Refining a nanobody against an archaeal Translin family protein

The target is a Translin family protein from Archaea: MALELGMKEIEKTLMEKENQMDNVLAKSRTVVRSCSNAIKAIHAKDMKEAKKQLAEAEKGIAGIAKYSDEFPAQLNHILQEYAEARIVFSAVESGKILSFKEMKMGEIPYLNGLLDATGELKREMYEALRHGKKKDAEKYFGMMEMIYDELLPLRFSNAVLPEFRRKQDVARIQIEQARGELL

The starting nanobody, numbered sequentially along its chain, is: QLQLVESGGGLVQAGGSLRLSCTASGFSFGMGWFRQGPGKEREFVASISMLFGSTNYADSVKGRFTISRDNAKNTLYLQMNSLKSEDTAVYYCAAEGSLLGTNVESPSSYDYWGKGTRVTVSS

Co-folded model of the target and the binder:
Amino acid sequence: MALELGMKEIEKTLMEKENQMDNVLAKSRTVVRSCSNAIKAIHAKDMKEAKKQLAEAEKGIAGIAKYSDEFPAQLNHILQEYAEARIVFSAVESGKILSFKEMKMGEIPYLNGLLDATGELKREMYEALRHGKKKDAEKYFGMMEMIYDELLPLRFSNAVLPEFRRKQDVARIQIEQARGELL
Amino acid sequence: QLQLVESGGGLVQAGGSLRLSCTASGFSFGMGWFRQGPGKEREFVASISMLFGSTNYADSVKGRFTISRDNAKNTLYLQMNSLKSEDTAVYYCAAEGSLLGTNVESPSSYDYWGKGTRVTVSS
Repeated sequence: MALELGMKEIEKTLMEKENQMDNVLAKSRTVVRSCSNAIKAIHAKDMKEAKKQLAEAEKGIAGIAKYSDEFPAQLNHILQEYAEARIVFSAVESGKILSFKEMKMGEIPYLNGLLDATGELKREMYEALRHGKKKDAEKYFGMMEMIYDELLPLRFSNAVLPEFRRKQDVARIQIEQARGELL
Repeated sequence: QLQLVESGGGLVQAGGSLRLSCTASGFSFGMGWFRQGPGKEREFVASISMLFGSTNYADSVKGRFTISRDNAKNTLYLQMNSLKSEDTAVYYCAAEGSLLGTNVESPSSYDYWGKGTRVTVSS
């Protein structure tokens, strides 16, 4: 009589999942770096470099996309970073805050990326003030206010919309700080 | 260079159903179906985000057609039910080259196109 519990099959499956997670984490770090580099380029007004870095982030996201059902939280995390960078890019390049439909991504990464973008828009406002461009600074502040005001009525649990309430609080503080600098 | 190959076209009676498939040679962020009827311009049918699954449909096909995807196979599907003679067209699969495009109903948002598969709906 031999006991056959399927241990070798279980070990193989778990090793494959562990290898998949390691690959996802490595690609995630690359995506986050590309998004960070895109935002840095936007602040430096190098919009061609920013677009290149967004394209590199997209390549990384594509490499992870097949794992989307298995690692949804990690995918949402990197998509949130990408959404932030893309929202800031459009805001600086054309003065437009991209809508949910235009962003063509999930609610969680879009909403959290939109709130995160308020901090980067504050930095753009400060940069405009340093260069004596008060009109541009007021424009960026106006964008921060419109984002916050539009999202203010959204009240959902962390189970449905993780991190959102905390990011709303951060955005409110960013607006209060920015308003003080414009006065 | 992304390649798109459509299949599943054919002749079907009005009220019938067909399922179209489009296999891509690699991942695309968004894909869609367009069609061109006899003597008409190419028109939007449906689109889907390959990453998130969100969909858009032309008004003329809402409730009758369903777009879906299988990311493991890089495959796009169009289930066409309650077919009408007006649905007769060559159906084209299209794919976006990046996430930066904002108008999924415009042919100009798609960088890659298949050669098409013919659908004929007889009465």

Every structure and binding outcome here is computed rather than measured.

The first candidate carries Phe27Met, Asn56Glu and Leu99Asn. In the starting binder, Phe27 rests on target Ala62 and Ala65, and Asn56 grazes target Lys101. Binder Leu99 lies against target Glu58 and Tyr82, with backbone hydrogen bonds to Glu58 and Arg86. Is this a stronger binder than the parent sequence?

Prediction: No, weaker. No reliable pose emerges, and the parent stays. Putting a polar amide where leucine covers the target's aromatic ring may contribute.

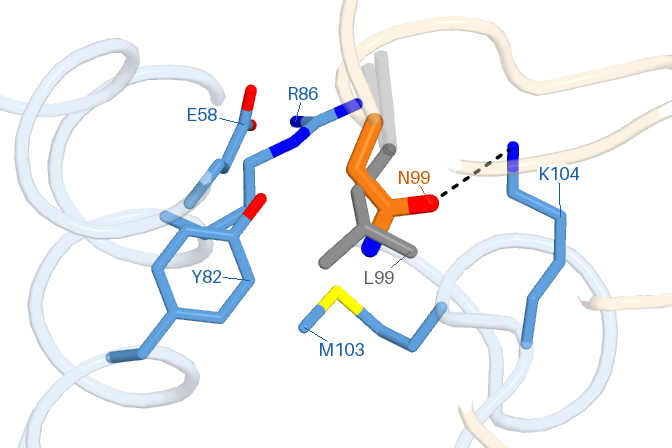
Leu99Asn near target Glu58, Tyr82 and Arg86, with the old side chain gray, the new one orange and target residues blue. Only one of the repeated predictions is pictured each time, with dashes for its possible hydrogen bonds; only those that persist from model to model count as bonds in the text.

Now take Gly30Leu, Phe52Gly and Gly97Thr. Neither original glycine has a steady partner, while binder Phe52 touches target Leu79, Lys104, Met105 and Gly106. Would you expect these replacements to destabilise the complex?

Prediction: No, the complex is likely stabilised, and this candidate becomes the parent sequence. Binder Gly52 only brushes the target and Thr97 finds no lasting contact, but Leu30 and Phe29 now meet target Lys104. Binder Ser98 and Leu99 gain backbone hydrogen bonds to that lysine. Enclosing it may outweigh losing its salt bridge with binder Glu96 and the backbone bonds to target Arg86.

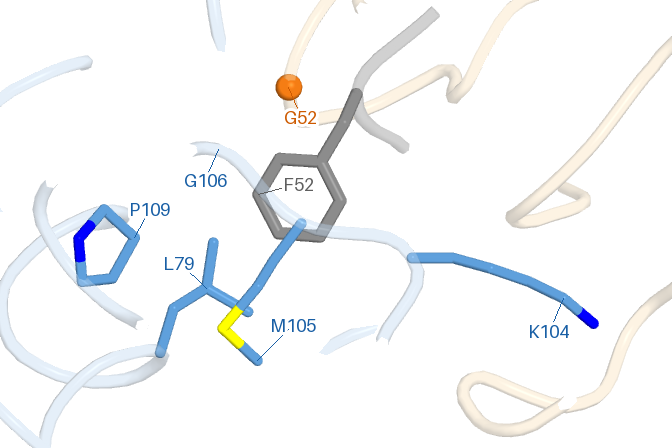
Phe52Gly beside target Leu79, Lys104, Met105 and Gly106.

Leu30Asp, Leu51Gly and Thr102Ser alter the binder's contacts with target Lys104, with Ala65 and Leu79, and with Glu102, respectively. What binding outcome do you expect relative to the new parent?

Prediction: Likely greatly impaired. The binder cannot be placed with confidence. Aspartate could in principle pair with lysine, but removing both leucines probably sacrifices too much nonpolar packing.

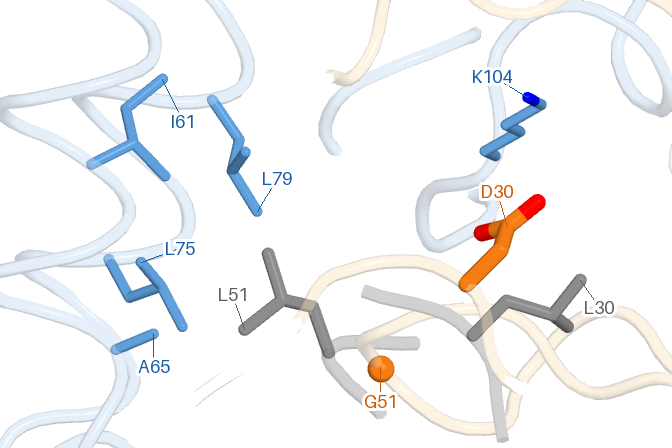
Leu51Gly and Leu30Asp with target Ala65, Leu79 and Lys104.

Consider Leu51Ile, Leu99Phe and Thr102His. Binder Leu51 sits on target Ala65 and Leu79, Leu99 on target Glu58, Tyr82 and Lys104, and Thr102 on target Glu102. Would one anticipate poorer binding than the parent's?

Prediction: Yes, weaker binding is anticipated, with no dependable pose. Both leucine replacements remain hydrophobic, so shape may matter against these target helices, although the histidine could also be responsible.

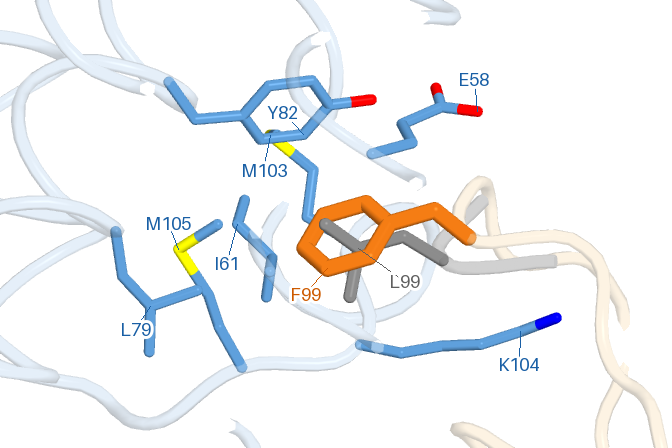
Leu99Phe among target Glu58, Tyr82 and Lys104.

Another candidate combines Phe29His, Leu30Ile and Ser49Asp. Binder Phe29 covers target Glu58, Ile61, Ala62 and Lys104. Binder Leu30 also touches that lysine, and Ser49 hydrogen-bonds to its backbone. Does the candidate bind less or more avidly than the parent?

Prediction: Far less avidly. Its contacts are uncertain. Histidine offers less hydrophobic surface than phenylalanine, and aspartate may be costly to bury beside the target backbone.

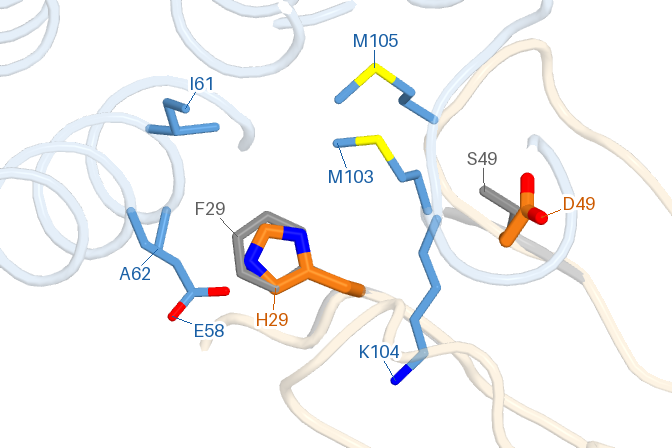
Phe29His and Ser49Asp laid onto the parent's pose, near target Glu58, Ile61, Ala62 and Lys104.

Suppose the replacements are Leu51Tyr, Leu99Phe and Leu100Ile. Binder Leu51 and Leu99 reach target Leu79 and Tyr82, respectively, while Leu100 touches target Arg86 and Met103 and makes a backbone hydrogen bond to Lys104. Is this an improvement in binding?

Prediction: No, a large step backward. No convincing arrangement is found. The rigid aromatic rings may fit poorly where the leucines lie, and isoleucine's branching could disturb the binder loop.

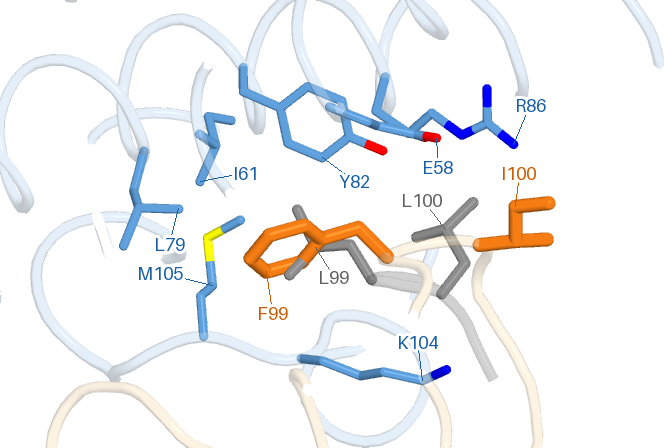
Leu99Phe and Leu100Ile with target Tyr82, Arg86 and Lys104.

Next come Leu51Trp, Glu96Arg and Ser98Asn. Binder Leu51 contacts target Ala65 and Leu79. Binder Glu96 only skims target Lys104, to which Ser98 makes a backbone hydrogen bond. Is this candidate a stronger binder than the parent sequence?

Prediction: No, much weaker. Without a trustworthy pose the cause stays open, but tryptophan may crowd the leucine's site, and arginine brings positive charge near the target lysine.

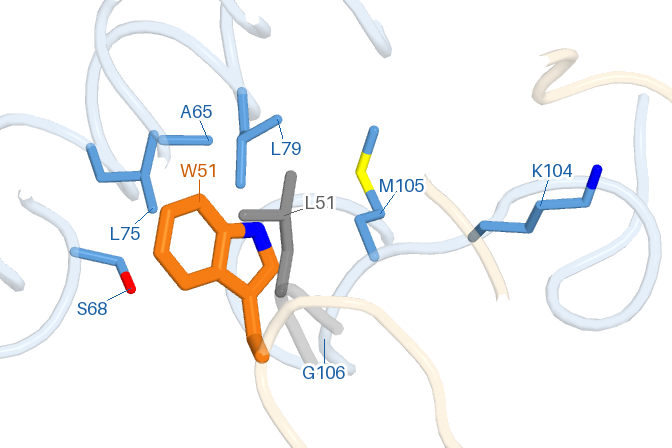
Leu51Trp overlaid on the parent's pose, with target Ala65, Leu75 and Leu79.

With Phe27Ile, Phe29Tyr and Leu100Gln, the binder changes both rings lying along target Glu58 to Ala65, plus the leucine against target Arg86 and Met103. Would you expect this to destabilise the complex?

Prediction: Yes, it is likely strongly destabilised, and its geometry is unresolved. Tyrosine's hydroxyl and glutamine's amide need polar partners that these sites may lack, while isoleucine offers less surface than a ring.

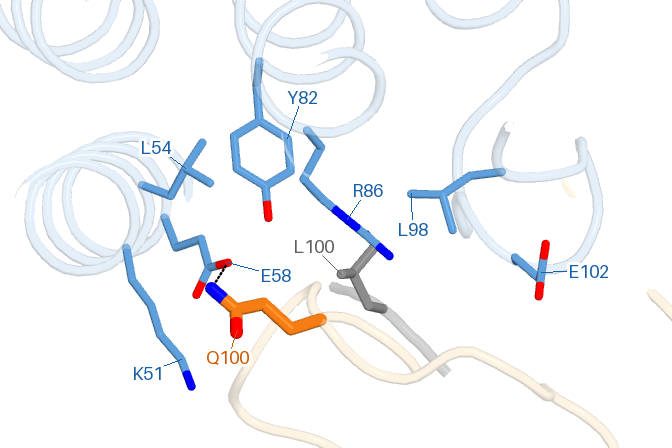
Leu100Gln near target Leu54, Tyr82 and Arg86.

Try Phe29Ser, Gly52Asp and Leu99Tyr. Binder Phe29 and Leu99 both touch target Glu58 and Lys104, whereas Gly52 hardly reaches target Met105 and Gly106. How should binding compare with the parent's?

Prediction: Likely severely impaired. No clear binding mode appears. Serine plausibly leaves a gap over target Ile61 and Ala62, though the added charge and the bulkier tyrosine may share the blame.

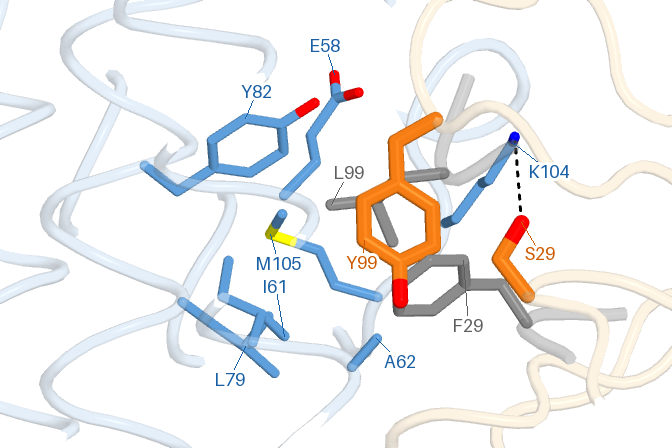
Leu99Tyr and Phe29Ser beside target Glu58, Ile61, Ala62 and Tyr82.

Gly52Tyr, Ser98Glu and Leu100Lys replace the glycine near target Met105, the serine bonded to target Lys104 and the leucine against target Arg86. Would one anticipate that this candidate binds less well?

Prediction: Yes, much weaker binding is anticipated. The pose is uncertain, but like charges offer a possible explanation: the new lysine would approach target Arg86, and the new glutamate target Glu58.

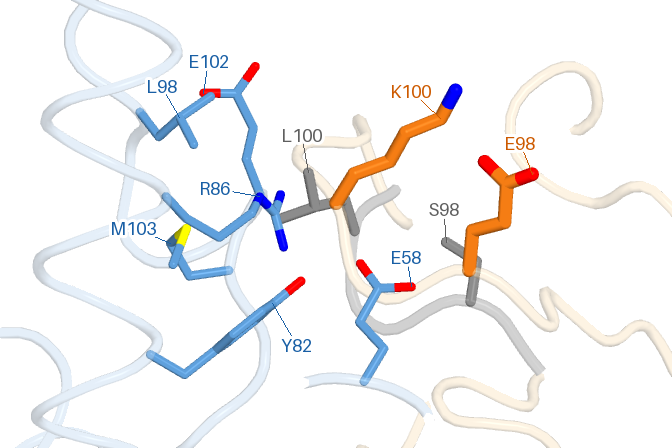
Leu100Lys and Ser98Glu with target Glu58, Tyr82 and Arg86.

Now consider Thr97Gly, Leu100Met and Gly101Thr. Binder Thr97 has no steady partner, Leu100 leans on target Arg86 and Met103, and Gly101 bonds backbone to backbone with target Glu102. Would you say the candidate binds less or more avidly?

Prediction: About equally avidly, so the parent is kept. Binder Met100 still touches target Arg86 and adds a backbone bond to it, while Thr101 hydrogen-bonds to target Lys104. That lysine regains its salt bridge with binder Glu96 but loses its packing against binder Phe29 and Leu99. Gains and losses may cancel, with flexible, nonpolar methionine standing in for leucine.

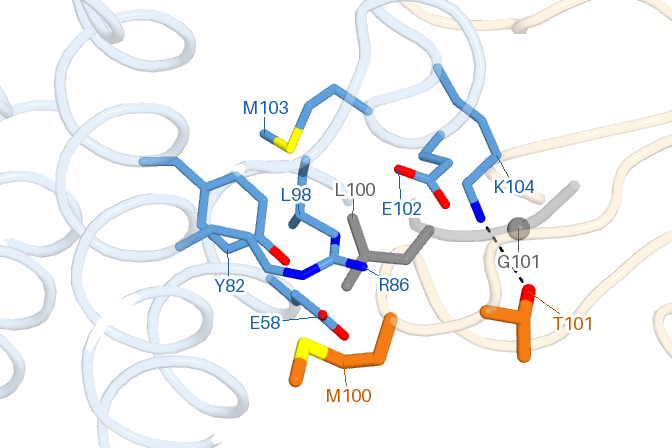
Leu100Met and Gly101Thr near target Arg86, Glu102 and Lys104.

Take Gly52Gln, Ser98Asn and Leu99Val. Binder Gly52 grazes target Met105 and Gly106, Ser98 bonds to target Lys104, and Leu99 spans target Glu58, Tyr82 and Lys104. Does this improve on the parent's binding?

Prediction: No, it is a step backward. The new contacts cannot be assigned. Valine may be too short to reach the target tyrosine, although its effect is not isolated.

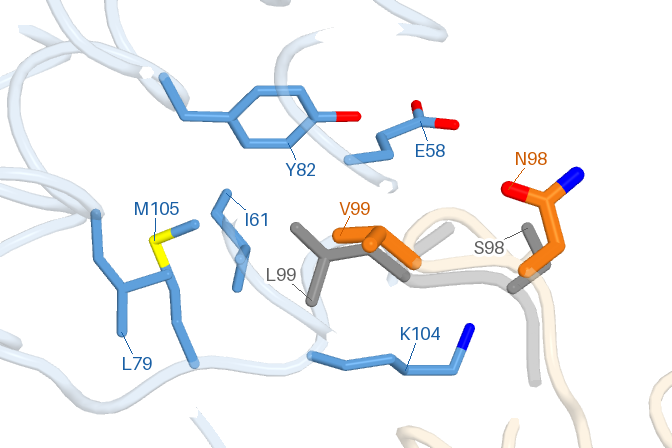
Leu99Val and Ser98Asn beside target Glu58, Tyr82 and Lys104.

Ser49Met, Leu51Trp and Thr102Tyr enlarge binder residues that meet the target at the Lys104 backbone, at Ala65 and Leu79, and at Glu102, respectively. Is the result a stronger binder?

Prediction: No, far weaker, with no settled pose. The extra bulk may hold the surfaces apart, and methionine cannot reproduce the serine hydroxyl's hydrogen bond.

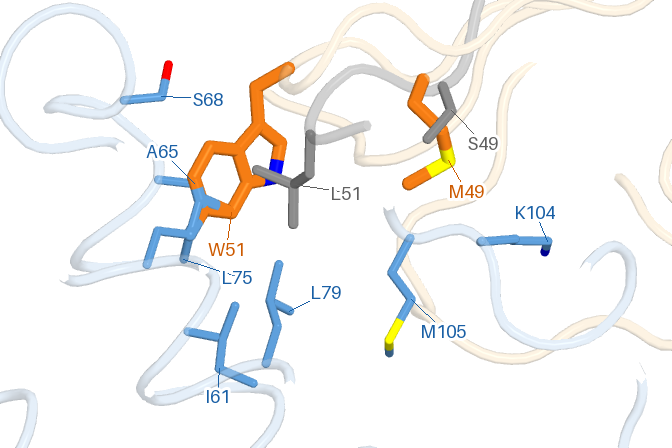
Leu51Trp and Ser49Met among target Ala65, Leu79 and Lys104.

Another candidate carries Ser54Asn, Glu96Gln and Gly101Thr. Binder Ser54 has no lasting contact, Glu96 skims target Lys104, and Gly101 shares a backbone bond with target Glu102. Would you expect these replacements to destabilise the complex?

Prediction: No, it is likely greatly stabilised, and this becomes the parent sequence. Binder Asn54 rests on target Phe100 and hydrogen-bonds to the backbones of Phe100 and Met105. Binder Gln96 hydrogen-bonds to target Lys104, and Thr101 makes a backbone bond to it. Binder Leu51 also reaches target Leu75, and binder Asn56 and Val104 meet target Lys101, although binder Phe29 and Leu99 give up some contact.

The amides probably suit the polar groups along this stretch of target. Since Gly101Thr also appears in a candidate with unchanged predicted binding, they are the likelier contributors, but neither is tested alone.

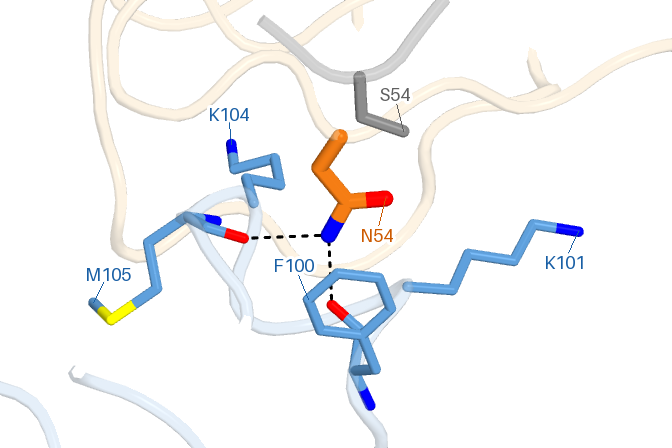
Ser54Asn with target Phe100, Lys101 and Met105.

From this parent come Asn54Ile, Ser98Lys and Leu99Lys. Binder Asn54 bonds to the target backbone, Ser98 now hydrogen-bonds to target Glu58 as well as Lys104, and Leu99 touches target Tyr82 and Lys104. What binding outcome do you expect?

Prediction: Likely greatly impaired, with no credible placement. Isoleucine cannot supply the amide's hydrogen bonds, and the new lysines may be repelled by target Lys104 despite the nearby glutamate.

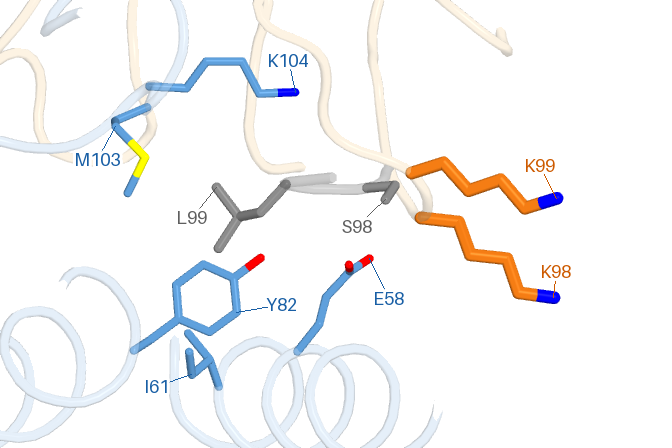
Leu99Lys and Ser98Lys laid onto the parent's pose, near target Glu58, Tyr82 and Lys104.

Asn54Val, Ser98Arg and Leu99Val change the same binder residues, whose partners include target Phe100, Glu58 and Tyr82, respectively. Would one anticipate weaker binding than the parent's?

Prediction: Yes, far weaker binding is anticipated. The pose again remains undetermined. The valines may forfeit hydrogen bonding and reach, and arginine may be too large for the serine's place.

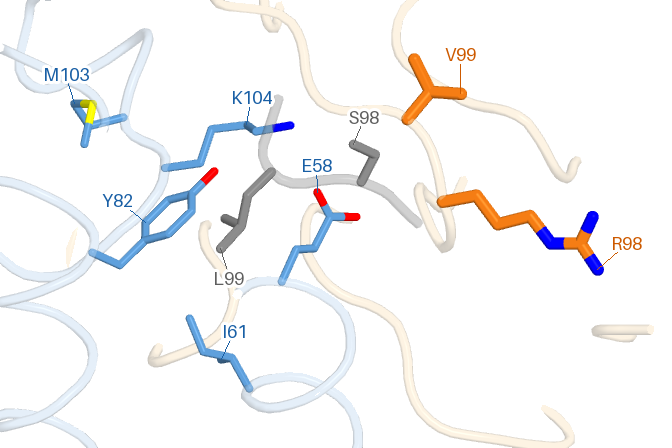
Leu99Val and Ser98Arg overlaid on the parent's pose, with target Glu58, Tyr82 and Lys104.

The best design carries Gly30Leu, Phe52Gly, Ser54Asn, Glu96Gln, Gly97Thr and Gly101Thr, and is predicted to bind far better than the start: QLQLVESGGGLVQAGGSLRLSCTASGFSFLMGWFRQGPGKEREFVASISMLGGNTNYADSVKGRFTISRDNAKNTLYLQMNSLKSEDTAVYYCAAQTSLLTTNVESPSSYDYWGKGTRVTVSS

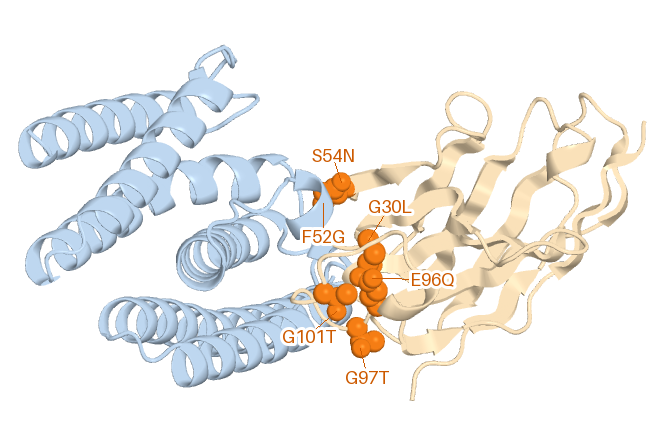
The final complex, with the target pale blue, the binder pale orange and side chains that differ from the start as orange spheres.

The predictions favor closely fitted hydrophobic side chains against the target's helices. That means phenylalanines at binder positions 27 and 29 over target Ile61, Ala62 and Ala65, leucine at 51 against target Leu75 and Leu79, and leucine at 99 against target Tyr82. Beside target Arg86, binder position 100 appears to accept leucine or methionine.

They also favor surrounding target Lys104 and its neighbours with mostly neutral partners: binder Leu30 for packing, and Asn54, Gln96, Ser98 and Thr101 for hydrogen bonds, with small residues at 49 and 52. They disfavor resizing binder Leu51 or Leu99, making position 29 more polar, and adding charge at 98 to 100. Because replacements always come in groups, each preference remains an inference.